# Fitting a nanobody to ribonuclease VapC

This site on ribonuclease VapC from Campylobacterota mixes greasy helical side chains with lysines and acidic residues. A binder has to cover the hydrophobic surface while leaving each nearby charge either a partner or access to water.

Target sequence: MILLDTNILIQILKGDKITTDKVESLPESIAISSISAMELYYGAFNKKEVRKIEKFISLFEIIHLSREISTKSIKLIQTYAKSHNLDIPDSLIASTAIVNRCKLLTYNVRDFKYIDGIELS

Starting nanobody: EVQLVESGGGVVQPGGSLRLSCAASGSDFRLLLMAWYRQAPGKQRELVALIRVFGGPESADSVKGRFTISRVNAKDTVYLQMNSLRPEDTALYYCYMIVLRDGDLDDYWGQGTLVTVSS

This is the structural model for those sequences.
């Protein structure tokens, strides 16, 4: 299973053909974290865009937060927040991937590559 | 503009089979979700089956094991194979698609194809 980071989703929503083709060609099933769903809604400019994002999110399986993901994220923040500027959304996305044994697809490889246990696609 | 054309409806006896098809026509679009809905007289429209481009097929509990959705990638066409048909499957069947075109998400409905299951 491949977990898509928020920046991948933004490019698909914008209609970027390179990104959309890449994701469609992936040899594994696709999911998103609930954090990425929240980030898309948070970035909406108006109610019309919120409705568009709702339709878009319906295209993906969502991996929801869990106690295990939360516990992992606390440890990741403890370990990497001061050394690598790991922020809370990225820690939750990374923990979602690690706990569910997903590969993470992202354009921001630098933001994740240092995390122990992460597998990047 | 994207247009959806359903076909394959008709009259069939209980226990029979039908195969519905829905073809999407137009240019510069990418299919992201394809689905079949149905509406029986006096009832609300209900989901029958769907397929997401990034996932496998799913069928509603009411038709699980009898109806199967599939797609042909090269033709922008989706099928609904309906087996072991029952009188309660009598309905107008609609194709539904979500497409991506020029950075916009739009959904489209077909006109419907009638399936009648009776002796």
């Amino acid at each position: 299973m491949i977990l898509l980071d928020t920046n991948i989703l933004i490019q698909i929503l914008k209609g970027d053909k390179i990104t959309t083709d890449k994701v469609e060609s992936l040899p594994e099933s696709i999911a998103i974290s609930s954090i990425s769903a929240m980030e898309l809604y948070y970035g909406a400019f108006n109610k019309k865009e919120v409705r568009k994002i709702e339709k878009f999110i319906s295209l993906f399986e969502i991996i929801h937060l869990s106690r295990e993901i939360s516990t992992k994220s606390i440890k990741l923040i403890q370990t990497y927040a001061k050394s690598h500027n790991l922020d809370i959304p990225d820690s939750l996305i990374a923990s979602t991937a690690i706990v569910n044994r997903c590969k993470l697809l992202t354009y921001n490889v630098r933001d994740f590559k240092y995390i122990d246990g992460i597998e990047l696609s | 503009e994207v247009q959806l054309v359903e076909s394959g409806g008709g009259v069939v006896q209980p226990g029979g089979s039908l195969r519905l098809s829905c073809a999407a026509s137009g240019s510069d679009f990418r299919l992201l979700l394809m689905a079949w809905y149905r509406q029986a007289p006096g009832k609300q429209r209900e989901l029958v089956a769907l397929i997401r481009v990034f996932g496998g097929p799913e069928s509603a509990d009411s038709v699980k094991g009898r109806f199967t959705i599939s797609r042909v990638n090269a033709k922008d066409t989706v099928y609904l194979q309906m087996n072991s048909l029952r009188p309660e499957d009598t309905a107008l069947y609609y194709c539904y698609m979500i497409v991506l075109r020029d950075g916009d998400l739009d959904d489209y409905w077909g006109q419907g194809t009638l399936v009648t299951v009776s002796s």

Every structure and outcome here is computed rather than measured, reflecting how a prediction model judges the interface. Residues are numbered sequentially along each chain, not by an antibody scheme. Each design modifies the running best, initially the starting nanobody.

## 1. V53I

Q: Binder V53, in CDR2, rests against target E24. If built, would V53I beat the running best at binding?

A: Most likely, yes, the model predicts, and V53I is carried forward. Isoleucine still meets target E24, and its extra carbon may fill the space better.

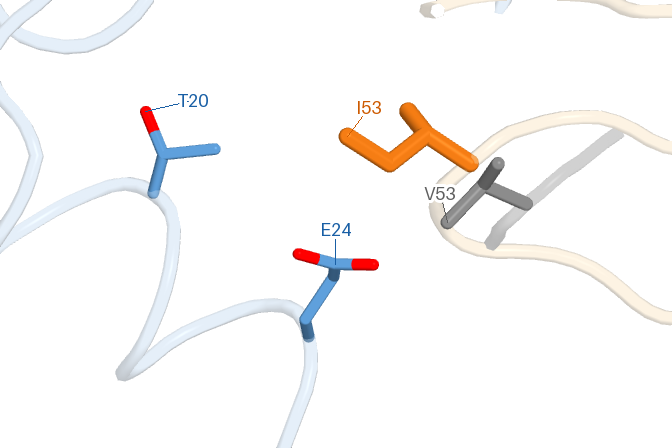
V53I beside target T20 and E24, with the old side chain gray, the new one orange and target residues blue. Dashes in these pictures mark polar contacts in a single prediction; the discussion ignores those that don't recur across predictions.

## 2. L100F/L105F

Q: In CDR3, binder L100 grazes target I12, L13 and G15, while binder L105 lies against target K52, K55 and F56. What does L100F/L105F mean for target engagement?

A: Weaker engagement is predicted, so both mutations are dropped. F100 contacts target I12, L13, F56 and L59, and F105 keeps the leucine's partners. The pose shifts, and although new contacts form, binder R30 loses its salt bridge to target D21. The added bulk may displace the binder, but neither mutation is isolated.

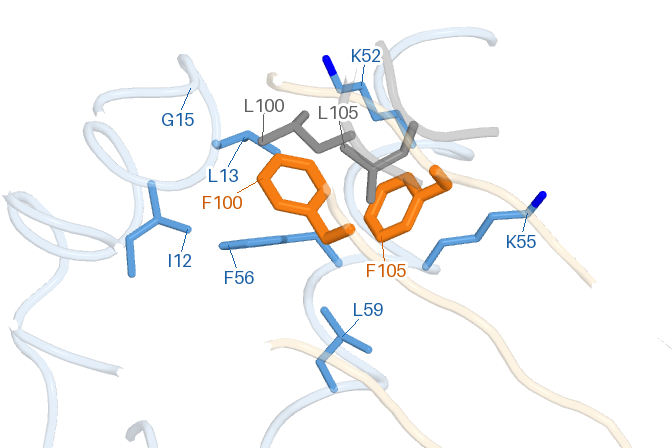
L100F/L105F among target I12, L13, G15, K52, K55, F56 and L59.

## 3. I53R

Q: Binder I53 touches target E24. True or false: I53R binds less tightly than the running best?

A: False; predicted binding is roughly equal, and I53 stays. Arginine could in principle pair with glutamate, but finds no steady partner. The pose shifts, and gains and losses elsewhere may cancel.

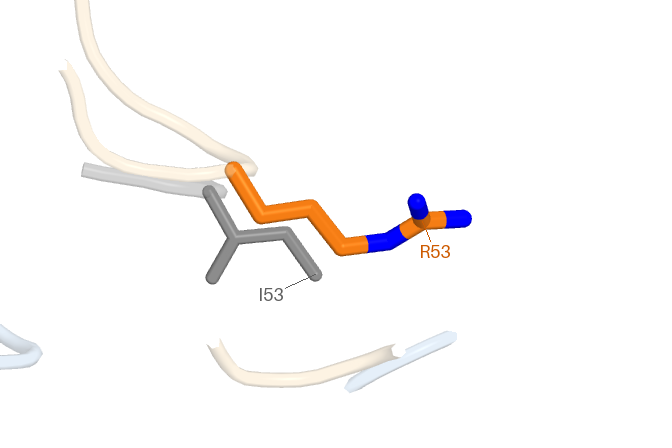
I53R, with the old binder laid onto the new pose and no target residue close enough to draw.

## 4. L105I

Q: Binder L105 sits against target K52, K55 and F56. What does L105I do to binding?

A: It leaves modelled binding about unchanged and is not kept. Isoleucine retains target K55 and F56 but loses K52, and binder I98 parts from target K55. Those losses appear to cost little.

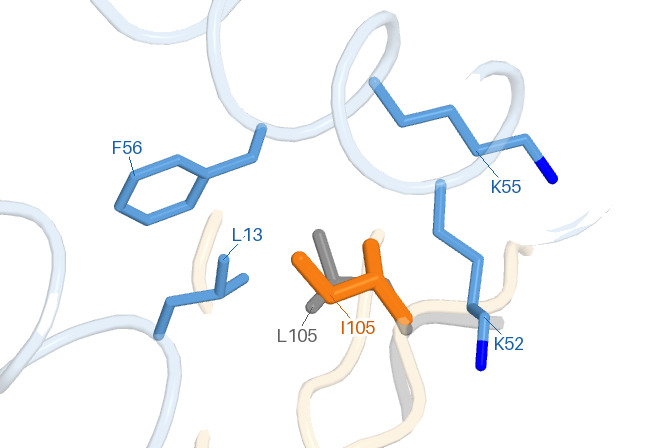
L105I near target L13, K52, K55 and F56.

## 5. R52L

Q: Binder R52, in CDR2, leans on target L59. Is R52L expected to keep, gain or lose binding?

A: It is expected to lose binding, so R52 stays. Leucine also reaches target L59, which suggests that this position needs more than hydrophobic contact, perhaps a charged tip.

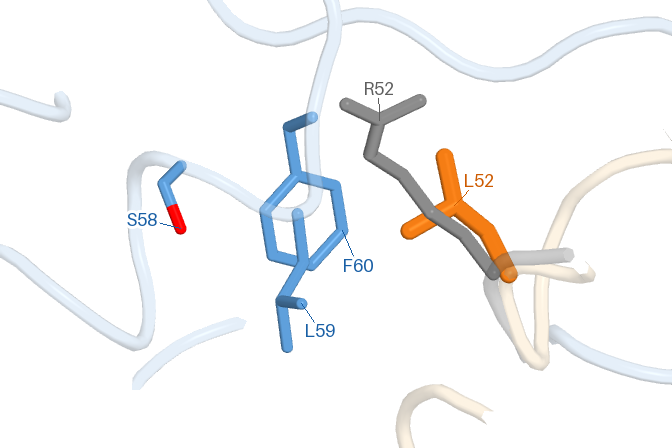
R52L beside target S58, L59 and F60.

## 6. R52K

Q: Starting again from binder R52 against target L59, would R52K be preferred over the running best?

A: Yes, it is predicted to bind better and is carried forward. Lysine keeps that contact and donates a hydrogen bond to the backbone of target S58. Arginine makes this bond in the starting model but not after V53I, so lysine may place its charged tip more readily.

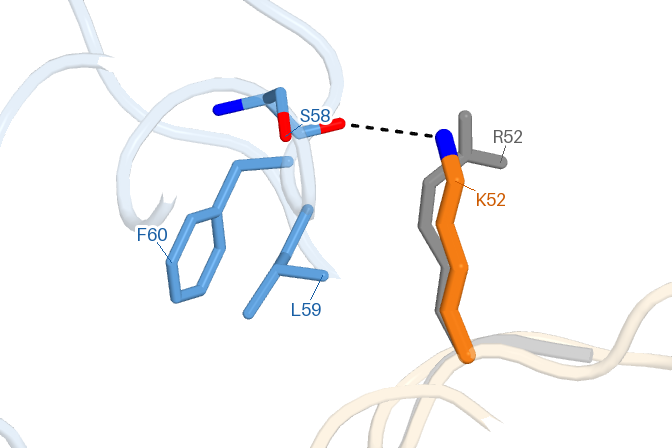
R52K beside target S58, L59 and F60.

## 7. L105I

Q: Binder L105 still touches target K52, K55 and F56. With R52K in place, would L105I beat the running best?

A: Probably not; they are computed to be even, and L105 stays. Isoleucine keeps all three partners, while binder F54 loses target I30 and binder I98 loses target K55. Either isomer seems to fit.

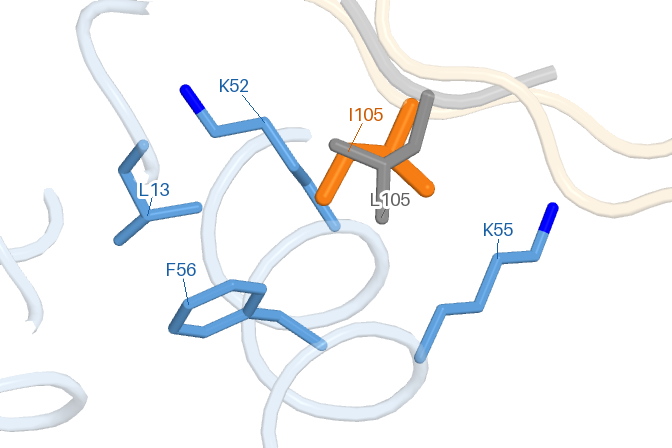
L105I near target L13, K52, K55 and F56.

## 8. K52I/L100F

Q: Binder K52 bonds to the target's S58 backbone and touches its L59, while binder L100 skims target I12, L13 and G15. How would K52I/L100F affect engagement?

A: Far weaker engagement is predicted, and the pair is discarded. I52 retains target L59 but cannot make the side-chain hydrogen bond, and F100 settles against target G15. Losing the bond and charge is a plausible cause, though the ring may contribute.

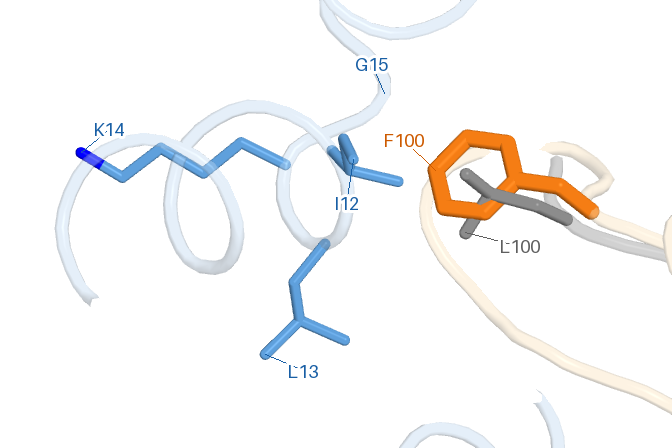
L100F near target I12, L13, K14 and G15.

## 9. D106N

Q: Binder D106, in CDR3, has no lasting target contact. True or false: D106N binds less tightly than the running best?

A: False; computed binding is about equal, and D106 stays. Asparagine finds no partner either, so this charge probably matters little to the interface.

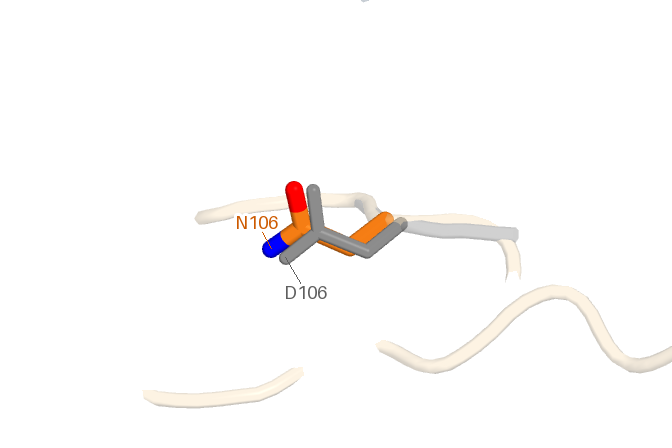
D106N, with no target residue close enough to draw.

## 10. R101Q

Q: Binder R101, also in CDR3, lacks a consistent partner on the target. What does R101Q do to binding?

A: It enhances predicted binding and is carried forward. Glutamine also lacks a steady partner, so contacts do not explain the gain. Less repulsion from the target's lysines is one possibility.

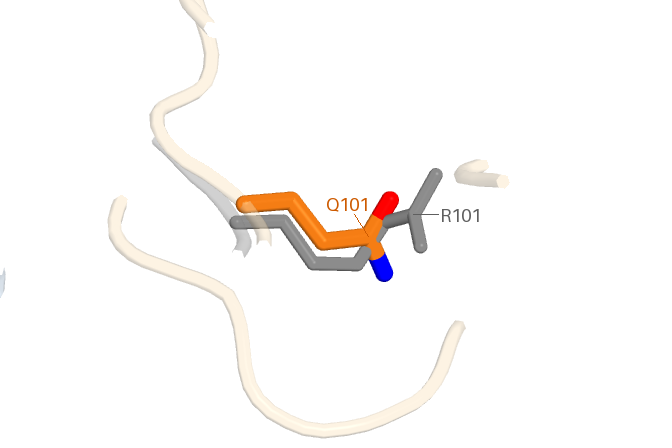
R101Q, with no target residue within drawing range.

## 11. R30L

Q: Binder R30, in CDR1, rests on target T20 and forms salt bridges with target D21 and E24. Should R30L keep, gain or lose binding?

A: It is predicted to lose binding, so R30 stays. Leucine preserves the contact with target T20 but neither salt bridge, which likely accounts for the loss.

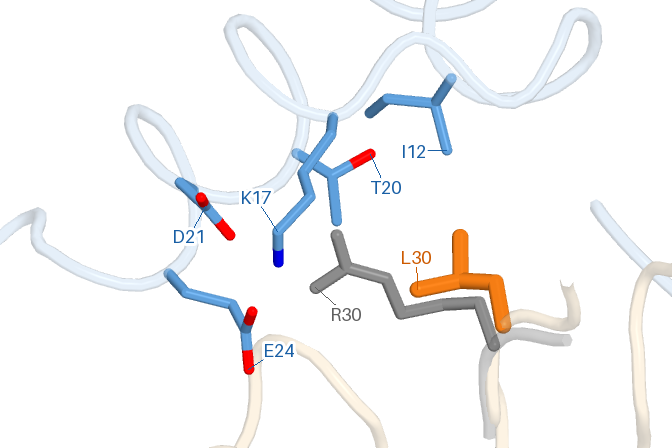
R30L among target I12, K17, T20, D21 and E24.

## 12. D107E

Q: Binder D107, in CDR3, forms a salt bridge with target K55. Would D107E be preferred over the running best?

A: No; neither is predicted to bind better, and D107 stays. The longer glutamate keeps the bridge and also lies against target K55, while binder I98 loses contact with that lysine. This looks like an even trade.

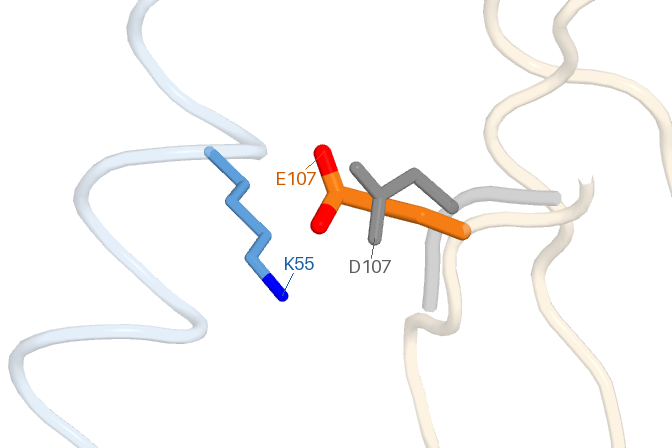
D107E beside target K55.

## 13. L33A/I98L

Q: Binder L33, in CDR1, touches target L59, and binder I98, in CDR3, touches target K55. If built, would L33A/I98L outdo the running best?

A: Most likely, yes; modelled binding improves, and both mutations are carried forward. A33 only brushes target L59, while L98 now presses against it. Alanine may make room for that leucine, but neither mutation can be credited alone.

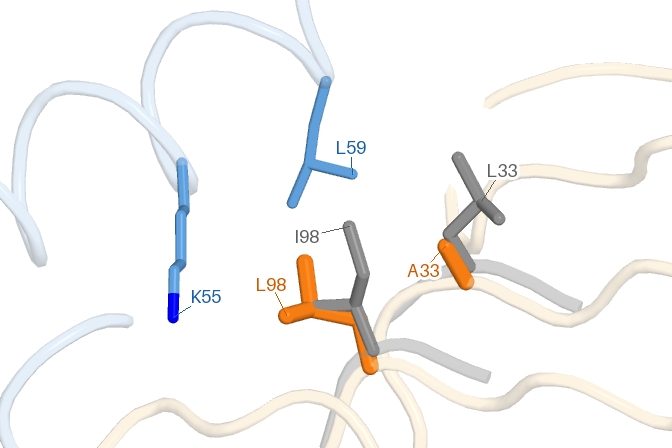
L33A/I98L near target K55 and L59.

## 14. K52Y

Q: Binder K52 contacts target L59 and hydrogen-bonds to the target's S58 backbone. What is the consequence of K52Y for engagement?

A: Much weaker engagement is expected, so lysine stays. Tyrosine still meets target L59, but the bond and charge are gone. This single mutation strengthens the inference that the position needs a flexible, positively charged donor.

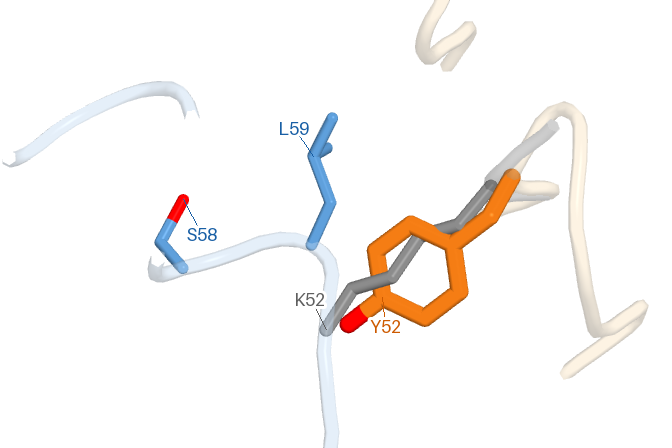
K52Y beside target S58 and L59.

## 15. I53L

Q: Binder I53 rests against target E24. True or false: I53L binds less tightly than the running best?

A: True, according to the prediction, and I53 stays. Leucine touches the same residue, so contacts alone give no explanation. Isoleucine's combination of size and branching may suit this pose better than leucine or valine.

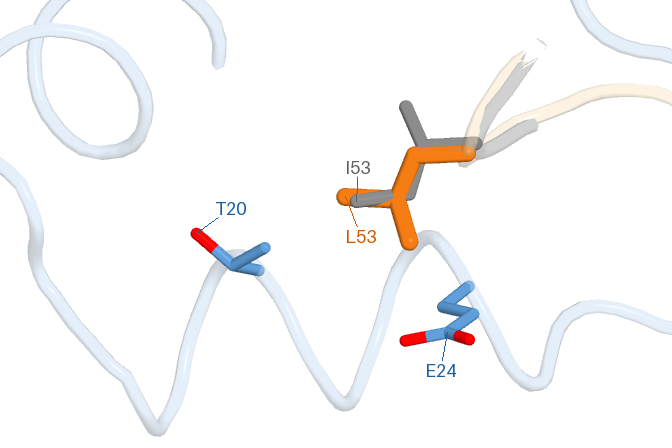
I53L beside target T20 and E24.

## 16. L100F/L105I

Q: Binder L100 now contacts target L13, and binder L105 contacts target K52, K55 and F56. What does L100F/L105I do to binding?

A: It leaves predicted binding about unchanged and is not adopted. Both positions keep their partners, with F100 adding target G15 and I105 adding a backbone hydrogen bond to target K55. Losses may offset this: binder L32, N73 and D107 give up their links to target F56, E24 and K55, respectively.

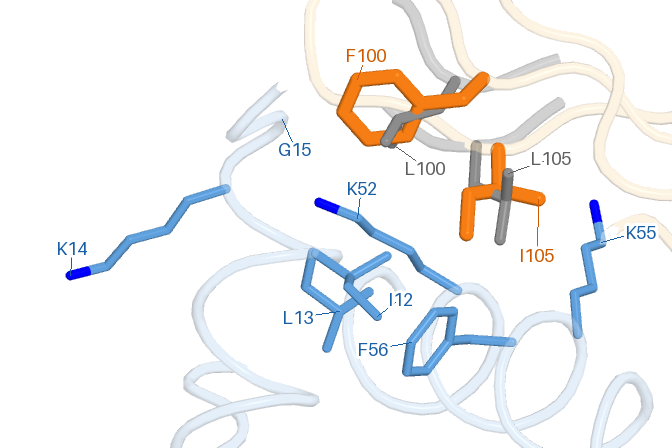
L100F/L105I among target I12, L13, K14, G15, K52, K55 and F56.

## The overall best

Design 13, carrying L33A/R52K/V53I/I98L/R101Q, is the overall best. It is predicted to bind far better than the start, with a confidently modelled interface.

Final sequence: EVQLVESGGGVVQPGGSLRLSCAASGSDFRLLAMAWYRQAPGKQRELVALIKIFGGPESADSVKGRFTISRVNAKDTVYLQMNSLRPEDTALYYCYMLVLQDGDLDDYWGQGTLVTVSS

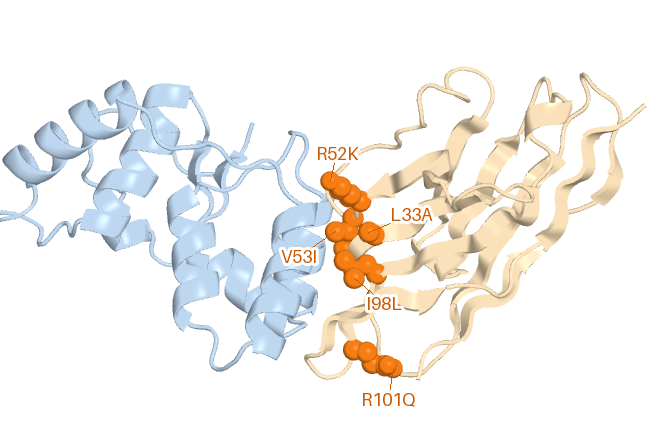
The final complex, with the target pale blue, the binder pale orange and side chains that differ from the start as orange spheres.

## What this target wants

The predictions favor hydrophobic coverage flanked by well-placed polar groups. Binder F54 sits among target I12, T20, V23, E24, I30 and F60, while binder L32, L98, L100 and L105 together cover target L13, F56 and L59. On the binder, isoleucine is favored over valine or leucine at 53, although arginine ties it in a shifted pose. Alanine at 33 with leucine at 98 is favored as a pair, and 105 accepts leucine or isoleucine.

Among polar residues, the models favor binder K52 for the target's S58 backbone, and binder R30 for target D21 and E24. Binder framework residues R71 and N73 also engage target E24. Either acid at binder 107 pairs with target K55, and glutamine is preferred to arginine at binder 101 despite lacking a steady contact.

The predictions argue against aliphatic or aromatic replacements at binder 52, giving up the salt bridges of binder R30, and placing phenylalanine at binder 100 and 105 together.